# Recognition of an HPr family phosphocarrier protein by a nanobody

The starting design is a nanobody (VHH) that sits against a largely helical face of its target, an HPr family phosphocarrier protein. All structures and binding outcomes described here are computational predictions, and none has been measured in an assay.

Target sequence: MITKKLKVLNRAGIHARPAALIAQTANKFSSNLMFKKDNAEINAKSIMGIITMSAGYDTELILTAEGDDAAEAVAAIELLFTGKFEEE

Starting nanobody: QVQLQESGGGLVQPGGSLRLSCAASGGTSTNFVMSWVRQAPGEGREWVSSILWNSGTTFYADSVKGRFTIARDNVKNTLYLLMDSLKSDDTAVYYCAKLDILSITDFERHWGQGTQVTVSS

Structure prediction before any mutation:
């Protein structure tokens, strides 16, 4: 199991469009992918789960990945976060 | 076209060490992940270690933590796996893999041909 701390860097936070990008990317990989925020675990492949996570600017999340492509999935999702979900 | 060439495998005694190399050539992506994946006889592929090329962030399977070190040489475009304290369970063909991240949703995975590591007393 791999864990990675991620930070929401876009000012609008994770709303519908970033959530769709995350879920689309996560669904390319076979690993189990979960975000942890506070006491909740959220399936990174679920757009509705990600939206309800309601992560705003500067929020830190823990991504956990389990499976044969876990490191690749983490890298791809981290790129979305560091690229601010293509929101400038 | 991406090409991956592994080398450095061989026969070694338990407790011994080896250094695997994977020379990468071709391709245009600047964002990629490089990995070592192994396959023992009669088994599926097992992920060993990965490195995020740009950041240098490394990950290890629990079975190799503390014994194996993944490293990169940005100048030579070469991936290494330094294997110490080898055990018979480490016997496998070791493959180099590259995941090119071409865009948010466009990925290309490439594999090398593999190099045999045999740990036997």
């Amino acid at each position: 199991m791999i864990t990675k701390k991620l930070k929401v860097l876009n000012r609008a936070g994770i709303h519908a469009r970033p959530a769709a990008l995350i879920a689309q990317t996560a669904n390319k990989f076979s690993s189990n992918l979960m975000f942890k925020k506070d006491n909740a675990e959220i399936n990174a492949k679920s757009i509705m789960g990600i939206i309800t996570m309601s992560a705003g600017y500067d929020t830190e999340l823990i991504l956990t990945a389990e499976g044969d492509d876990a490191a690749e999935a983490v890298a791809a999702i981290e790129l979305l976060f560091t690229g601010k979900f293509e929101e400038e | 076209q991406v090409q991956l060439q592994e080398s450095g495998g061989g026969l070694v005694q338990p407790g011994g060490s080896l250094r695997l190399s994977c020379a990468a050539s071709g391709g245009t992506s600047t964002n990629f992940v490089m990995s070592w994946v192994r396959q023992a006889p009669g088994e599926g592929r097992e992920w060993v270690s990965s490195i995020l090329w740009n950041s240098g962030t490394t990950f290890y399977a629990d079975s190799v933590k503390g014994r194996f070190t993944i490293a990169r040489d940005n100048v030579k475009n070469t991936l290494y796996l330094l294997m110490d304290s080898l055990k018979s369970d480490d016997t496998a063909v070791y493959y180099c893999a590259k995941l090119d991240i071409l865009s948010i949703t466009d990925f290309e995975r490439h594999w090398g041909q593999g190099t045999q590591v045999t740990v036997s007393s």

Residues are numbered sequentially along each chain, not by an antibody convention. The nanobody's framework residue W47 rests on target I2, D68 and A71. In CDR2, L52 meets target A75, and F59 meets target I2 and A71.

CDR3 supplies the rest of the interface. Its L99 lies against target F29 and E72, I101 against target L79, I104 against target L21, L80 and E86, and F107 against target K28, F29 and A76. T105 makes a backbone hydrogen bond to target K28, and R109 forms a salt bridge with target E72.

All mutations are in the nanobody. Each candidate is made from and compared with the current lead, which at first is the starting design.

## Candidate 1: L99F+I104P+R109F

L99F+I104P+R109F scores far below the starting design and is set aside. No reliable pose emerges, so the new contacts are unknown. Phenylalanine at 109 cannot form the salt bridge with target E72, which is a plausible cost, but the three mutations cannot be judged separately here.

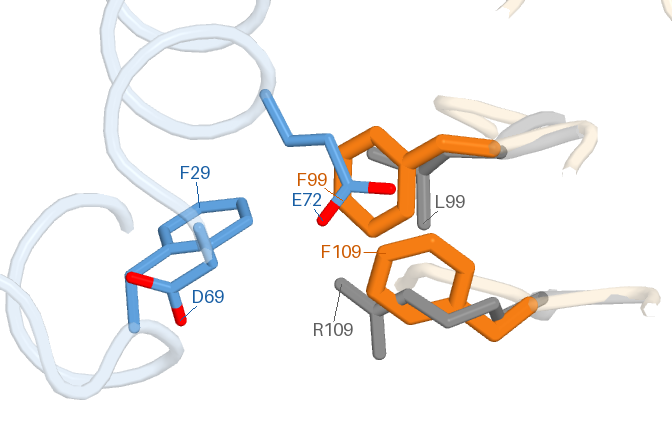
L99F and R109F laid onto the earlier pose near target F29, D69 and E72, with old side chains in gray, new ones in orange and target residues in blue. Dashes in these pictures mark polar contacts in a single prediction; the text follows the consensus of the predictions, so the two can differ.

## Candidate 2: S35R

S35R is expected to be a much weaker binder. The CDR1 serine only grazes target E72, and the mutant has no dependable placement. Although arginine complements that acid in charge, it may be too long for the space available.

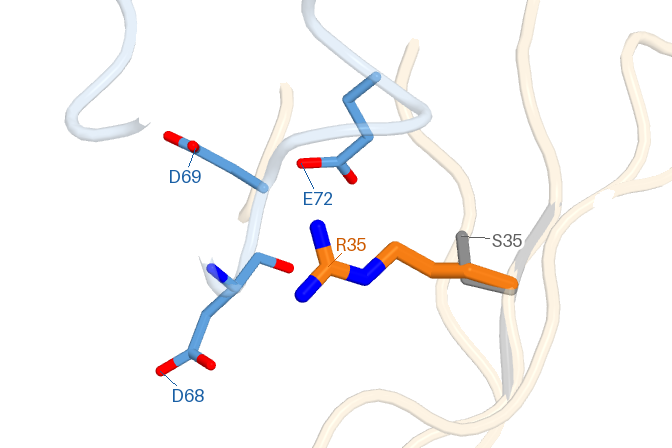
S35R laid onto the earlier pose, with target D68, D69 and E72.

## Candidate 3: F59M

With F59M, predicted binding is weaker. The original ring covers target I2 and A71, whereas the mutant's pose is uncertain. A flat, rigid side chain probably suits this nonpolar patch better than a flexible one.

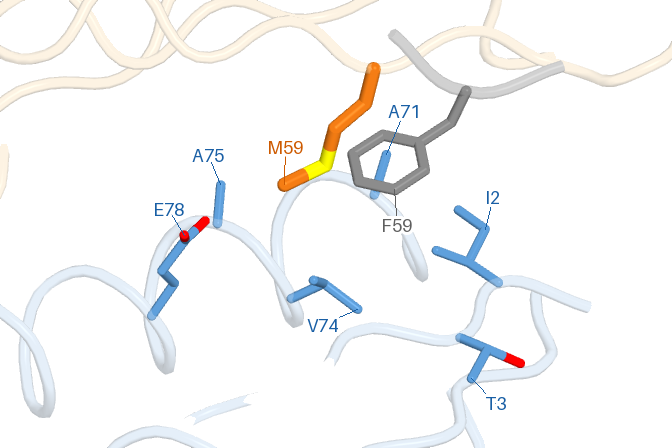
F59M among target residues including I2, A71 and A75.

## Candidate 4: S50T+L99V+T105S

S50T+L99V+T105S scores below the current lead. Its pose is too uncertain to show what replaces the original contacts. Valine may fall short of target F29 and E72, or threonine may crowd the spot where S50 skims target A71, but neither effect is isolated.

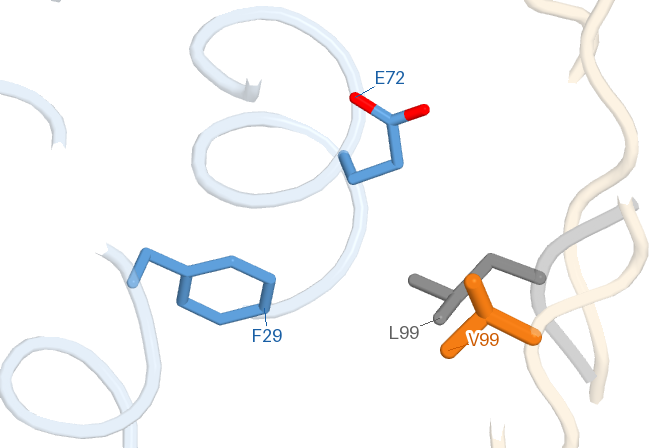
L99V beside target F29 and E72.

## Candidate 5: R109H

Predicted binding is far weaker for R109H, and no clear pose results. Histidine is shorter than arginine and mostly uncharged at neutral pH, so it is unlikely to sustain the salt bridge with target E72.

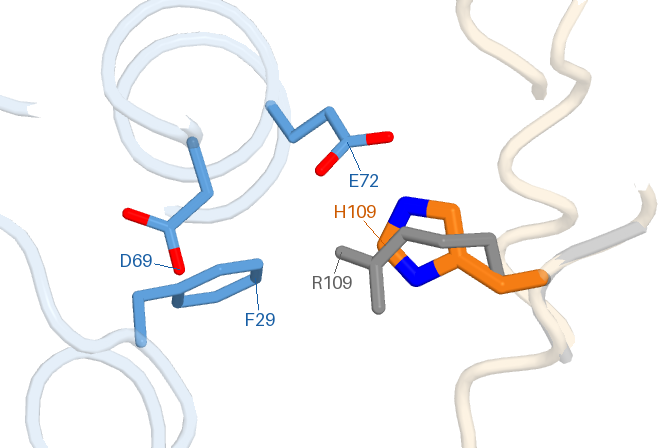
R109H placed on the earlier pose, near target F29, D69 and E72.

## Candidate 6: R109Q

R109Q scores below the current lead, again without a reliable pose. Glutamine can donate hydrogen bonds but offers target E72 no positive charge. Taken with the histidine result, this suggests that polarity alone cannot replace arginine's charge and reach.

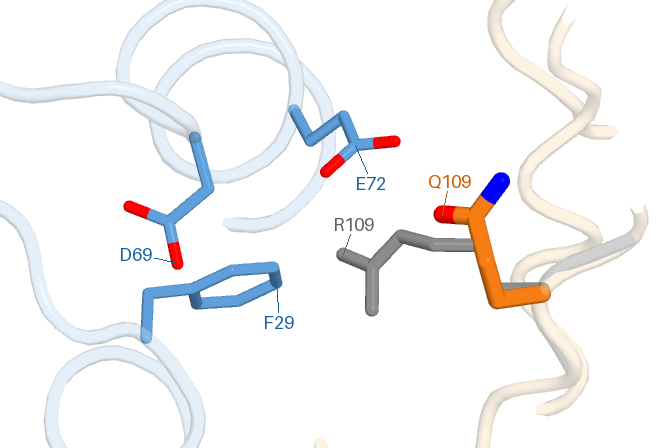
R109Q placed on the earlier pose, near target F29, D69 and E72.

## Candidate 7: I104R

I104R scores about level with the current lead and is not adopted. Arginine keeps the contacts with target L80 and E86, gives up L21, and adds a salt bridge with E86 and a backbone hydrogen bond to target T25. The polar gains may merely offset the lost nonpolar contact and the cost of drawing charged groups out of water.

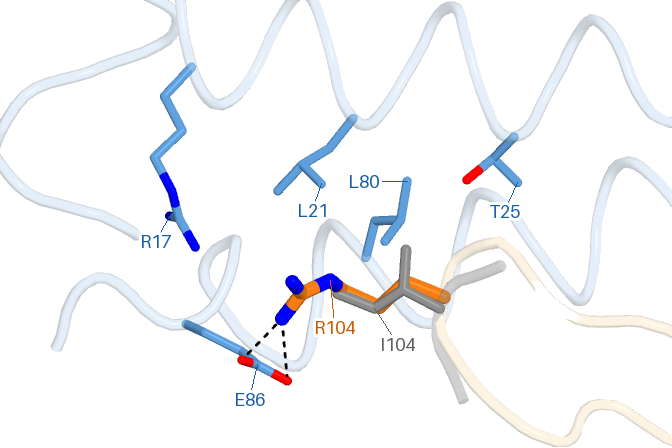
I104R with target R17, L21, T25, L80 and E86.

## Candidate 8: V33I+L52K+L99N

V33I+L52K+L99N is expected to be a far weaker binder, and it cannot be placed with confidence. In the lead, V33 brushes target E72 and A75, while the two leucines cover target A75, F29 and E72. Making both leucines polar plausibly spoils hydrophobic packing, though each mutation's share is unknown.

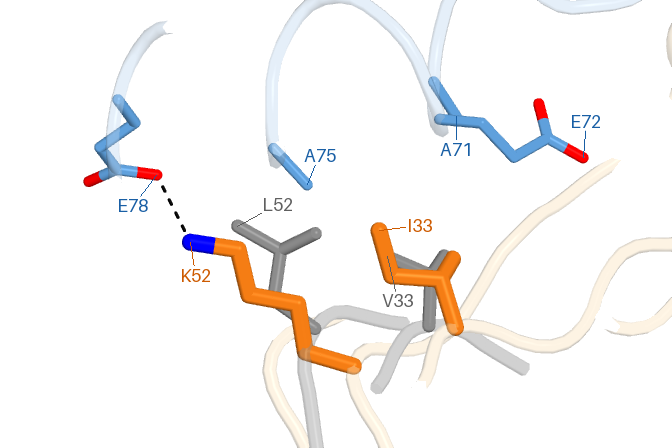
V33I and L52K near target A71, E72, A75 and E78.

## Candidate 9: I101M

I101M scores above the starting design and becomes the current lead. Isoleucine touches target L79, whereas methionine lies over target A75 and A76. Alanines leave a shallow nonpolar surface on a helix, and an unbranched chain may settle onto it more readily in this setting.

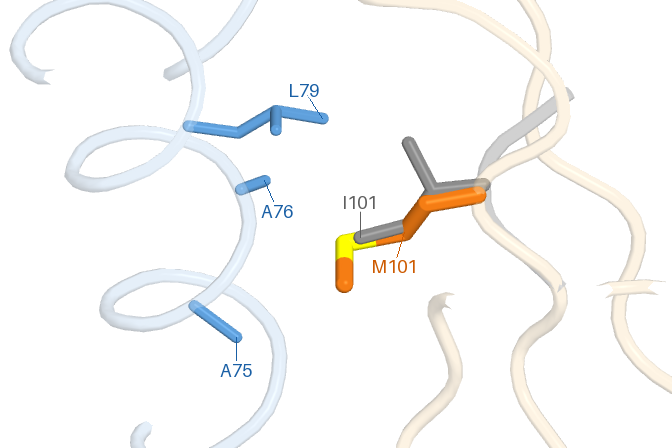
I101M against target A75, A76 and L79.

## Candidate 10: N31E+L99R+M101W

N31E+L99R+M101W scores far below the new lead. Yet E31 now rests on target L79, R99 adds salt bridges with target D69 and E72, and W101 spans target A75, A76 and L79. Nanobody R109 also gains bonds to target D68, while I104 loses target E86.

These contacts do not explain the drop. One possibility is that a charge beside the ring of target F29 costs more than its salt bridges return.

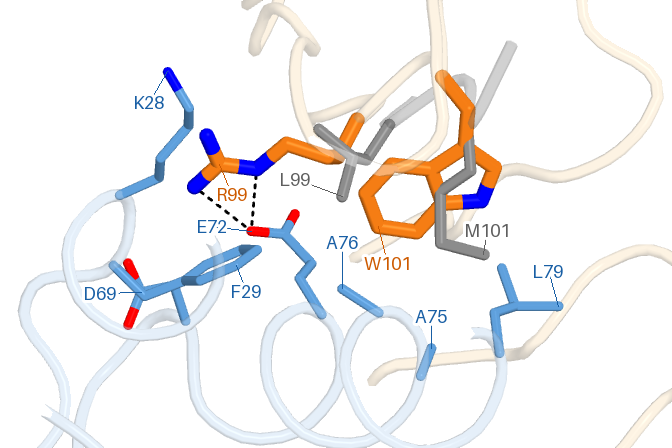
M101W and L99R with target residues including F29, D69, E72, A76 and L79.

## Candidate 11: S103G

S103G leaves predicted binding about the same, so serine stays. Either residue makes only glancing contact with target L79. The backbone hydrogen bond from nanobody T105 to target K28 disappears without evident cost, suggesting that it is dispensable.

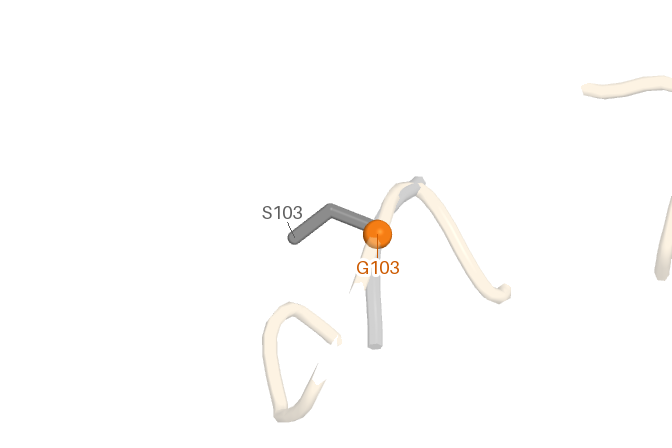
S103G, with no target residue near enough to be drawn.

## Candidate 12: L52D+S55T+I104P

L52D+S55T+I104P scores on a par with the current lead and is not carried forward. D52 still meets target A75 but brings its negative charge near target E78, and position 55 has no consistent partner before or after. P104 keeps target L80 and E86, exchanges L79 for L21, and gains a backbone hydrogen bond to target T25. The effects may be small, or they may cancel.

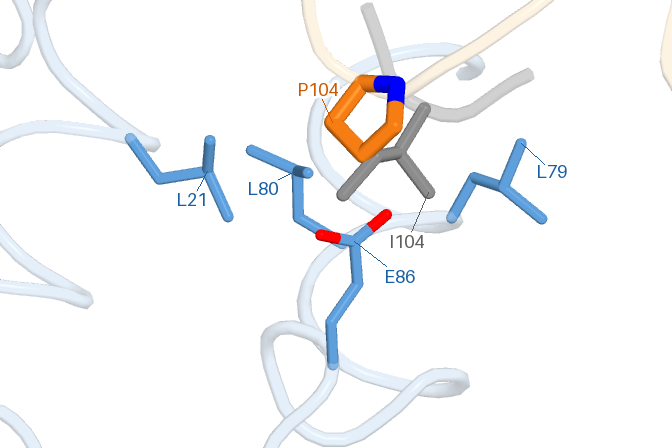
I104P with target L21, L79, L80 and E86.

## Candidate 13: S50V

S50V is expected to be a weaker binder. Valine presses on target A71, which serine only skims, and its neighbours rearrange. Nanobody F59 loses target A71, W47 trades target D68 for I2 and A71, and V33 shifts from target E72 to A75. The extra bulk seems to disturb the surrounding fit.

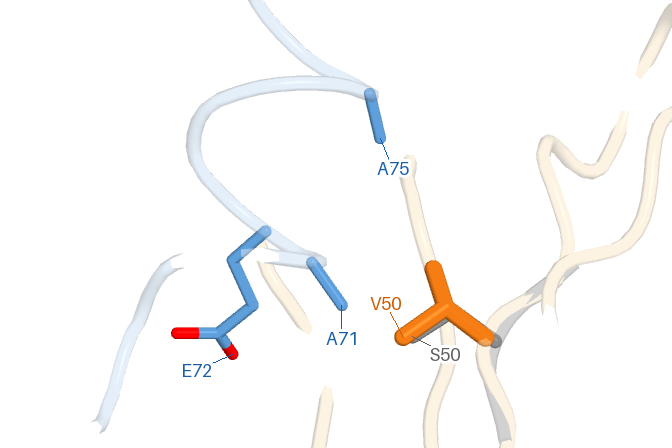
S50V near target A71, E72 and A75, with the old binder laid onto the new pose.

## Candidate 14: I104L

Predicted binding is essentially unchanged by I104L, and the lead stands. Leucine meets target L79, L80 and E86 just as isoleucine does, so the position of the branch appears to matter little.

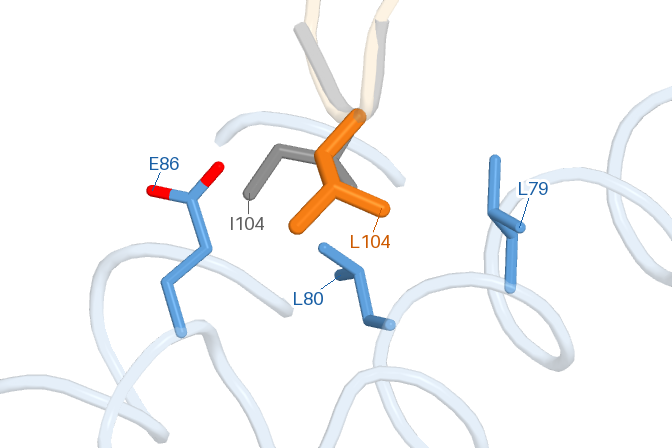
I104L beside target L79, L80 and E86.

## Candidate 15: S50K+F59R+R109Y

S50K+F59R+R109Y scores far below the current lead and yields no trustworthy pose. It puts a long chain near target A71, removes the ring that covers target I2 and A71, and withdraws the charge paired with target E72. Earlier single mutations show all three positions to be sensitive, so any of them could contribute.

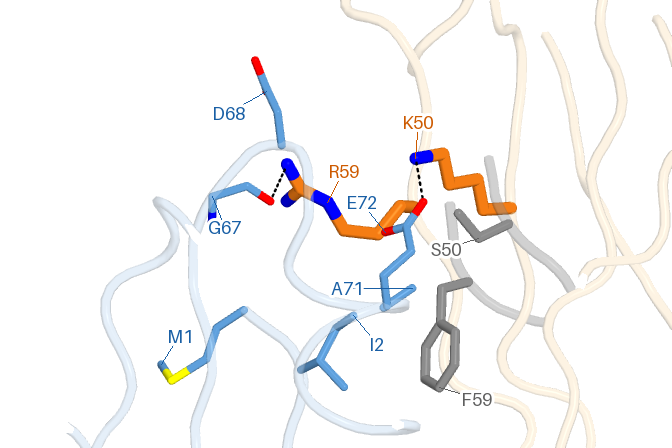
F59R and S50K with target residues including I2, D68, A71 and E72.

## Candidate 16: T58K+L99F+I104P

T58K+L99F+I104P is expected to be a stronger binder, and all three mutations join I101M in the current lead. Position 58 has no lasting target contact as either residue. P104 only grazes target T25, L79, L80 and E86, while F99 takes over leucine's contacts with target F29 and E72.

An aromatic ring may fit better against F29, although this candidate alone cannot establish that. Candidate 1 also contains L99F+I104P, which points to R109F as its likely liability.

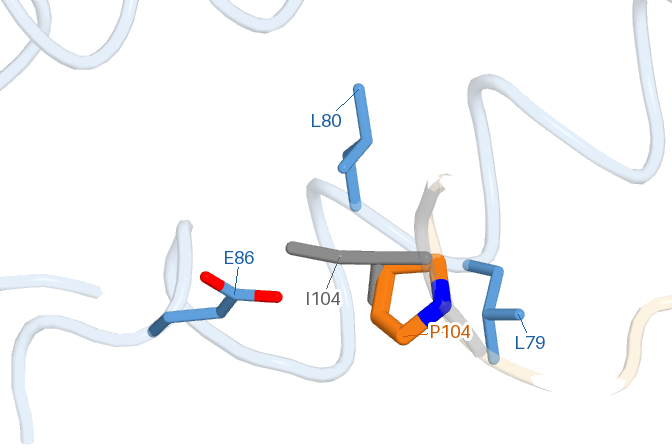
I104P near target L79, L80 and E86.

## Candidate 17: P104R

With P104R, predicted binding is stronger, and this candidate becomes the current lead. In place of proline's light touch, arginine lies along target L80 and E86 and forms a salt bridge with the latter. Since arginine only matches isoleucine in candidate 7, the gain may come from re-engaging a loosely held patch as much as from charge.

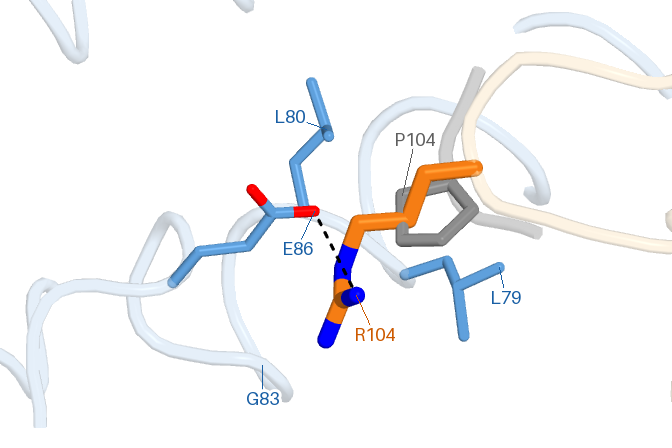
P104R with target L79, L80, G83 and E86.

## Candidate 18: M101I

M101I scores about the same as the current lead, so methionine is kept. Both residues now cover target A75, A76 and L79, which may be why methionine's earlier advantage fades. Other contacts shift without net effect: nanobody T57 gains a hydrogen bond to target K4, for example, while T105 loses its bond to target K28.

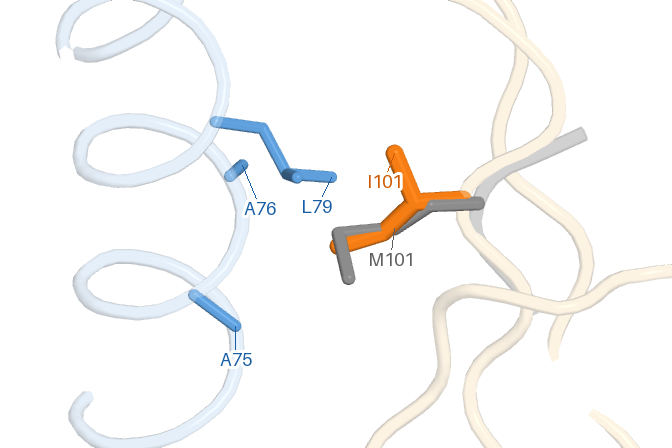
M101I against target A75, A76 and L79.

## Candidate 19: F99L

F99L is expected to be a much weaker binder, and phenylalanine stays. Leucine still reaches target F29 and E72, but nanobody M101 loses target L79. This single mutation isolates the value of F99, whose larger ring probably fills the site more fully and may help position the neighbouring part of CDR3.

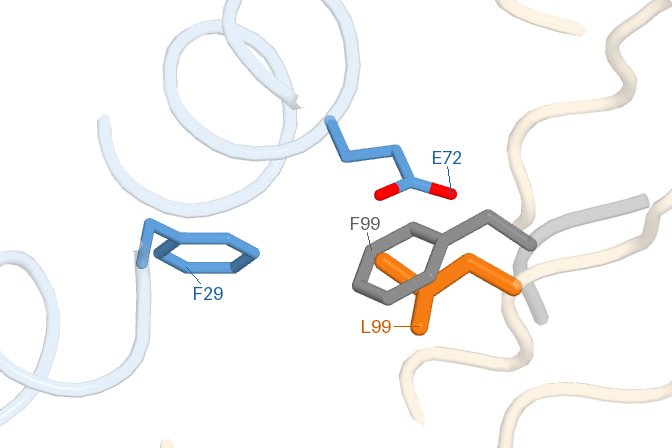
F99L beside target F29 and E72.

## The design carrying T58K+L99F+I101M+I104R

Candidate 17 is the best of the series. It scores far above the starting design, and its interface is predicted with confidence.

Final nanobody: QVQLQESGGGLVQPGGSLRLSCAASGGTSTNFVMSWVRQAPGEGREWVSSILWNSGTKFYADSVKGRFTIARDNVKNTLYLLMDSLKSDDTAVYYCAKFDMLSRTDFERHWGQGTQVTVSS

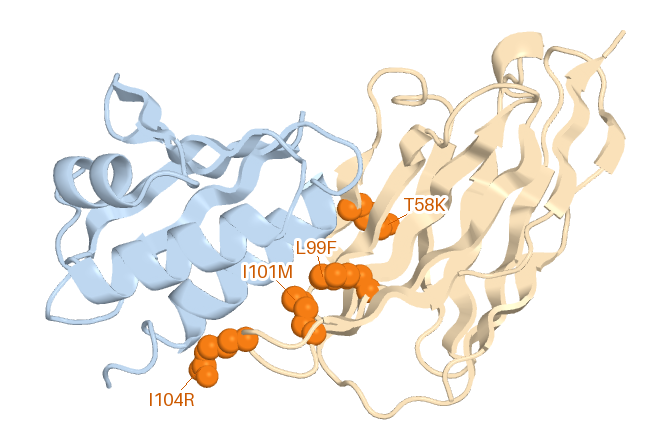
The whole final complex, with the target in pale blue, the nanobody in pale orange and the side chains that differ from the start as orange spheres.

## What this target wants from a binder

The predictions favor a CDR3 anchored around target F29 and E72, with phenylalanine at nanobody position 99 for packing and arginine at 109 for the salt bridge. They also favor a hydrophobic residue at 101 across target A75, A76 and L79, where methionine and isoleucine do equally well in the final setting. At the other end of the interface, they prefer phenylalanine at 59 against target I2 and a small serine at 50. Nanobody W47 and F107 contact the target in both the starting and final designs, but no candidate varies them.

Position 104 is more tolerant. Arginine and leucine each match isoleucine against target L80 and E86, and arginine scores above proline. The contribution of nanobody K58 is never isolated.

The predictions disfavor removing the charge at 109, shrinking the ring at 99, replacing the ring at 59, and adding bulk at 35 or 50. Polar or charged residues at 99 also look unfavorable, though they appear only in combinations. Additional contacts, even salt bridges, do not by themselves bring stronger predicted binding to this surface.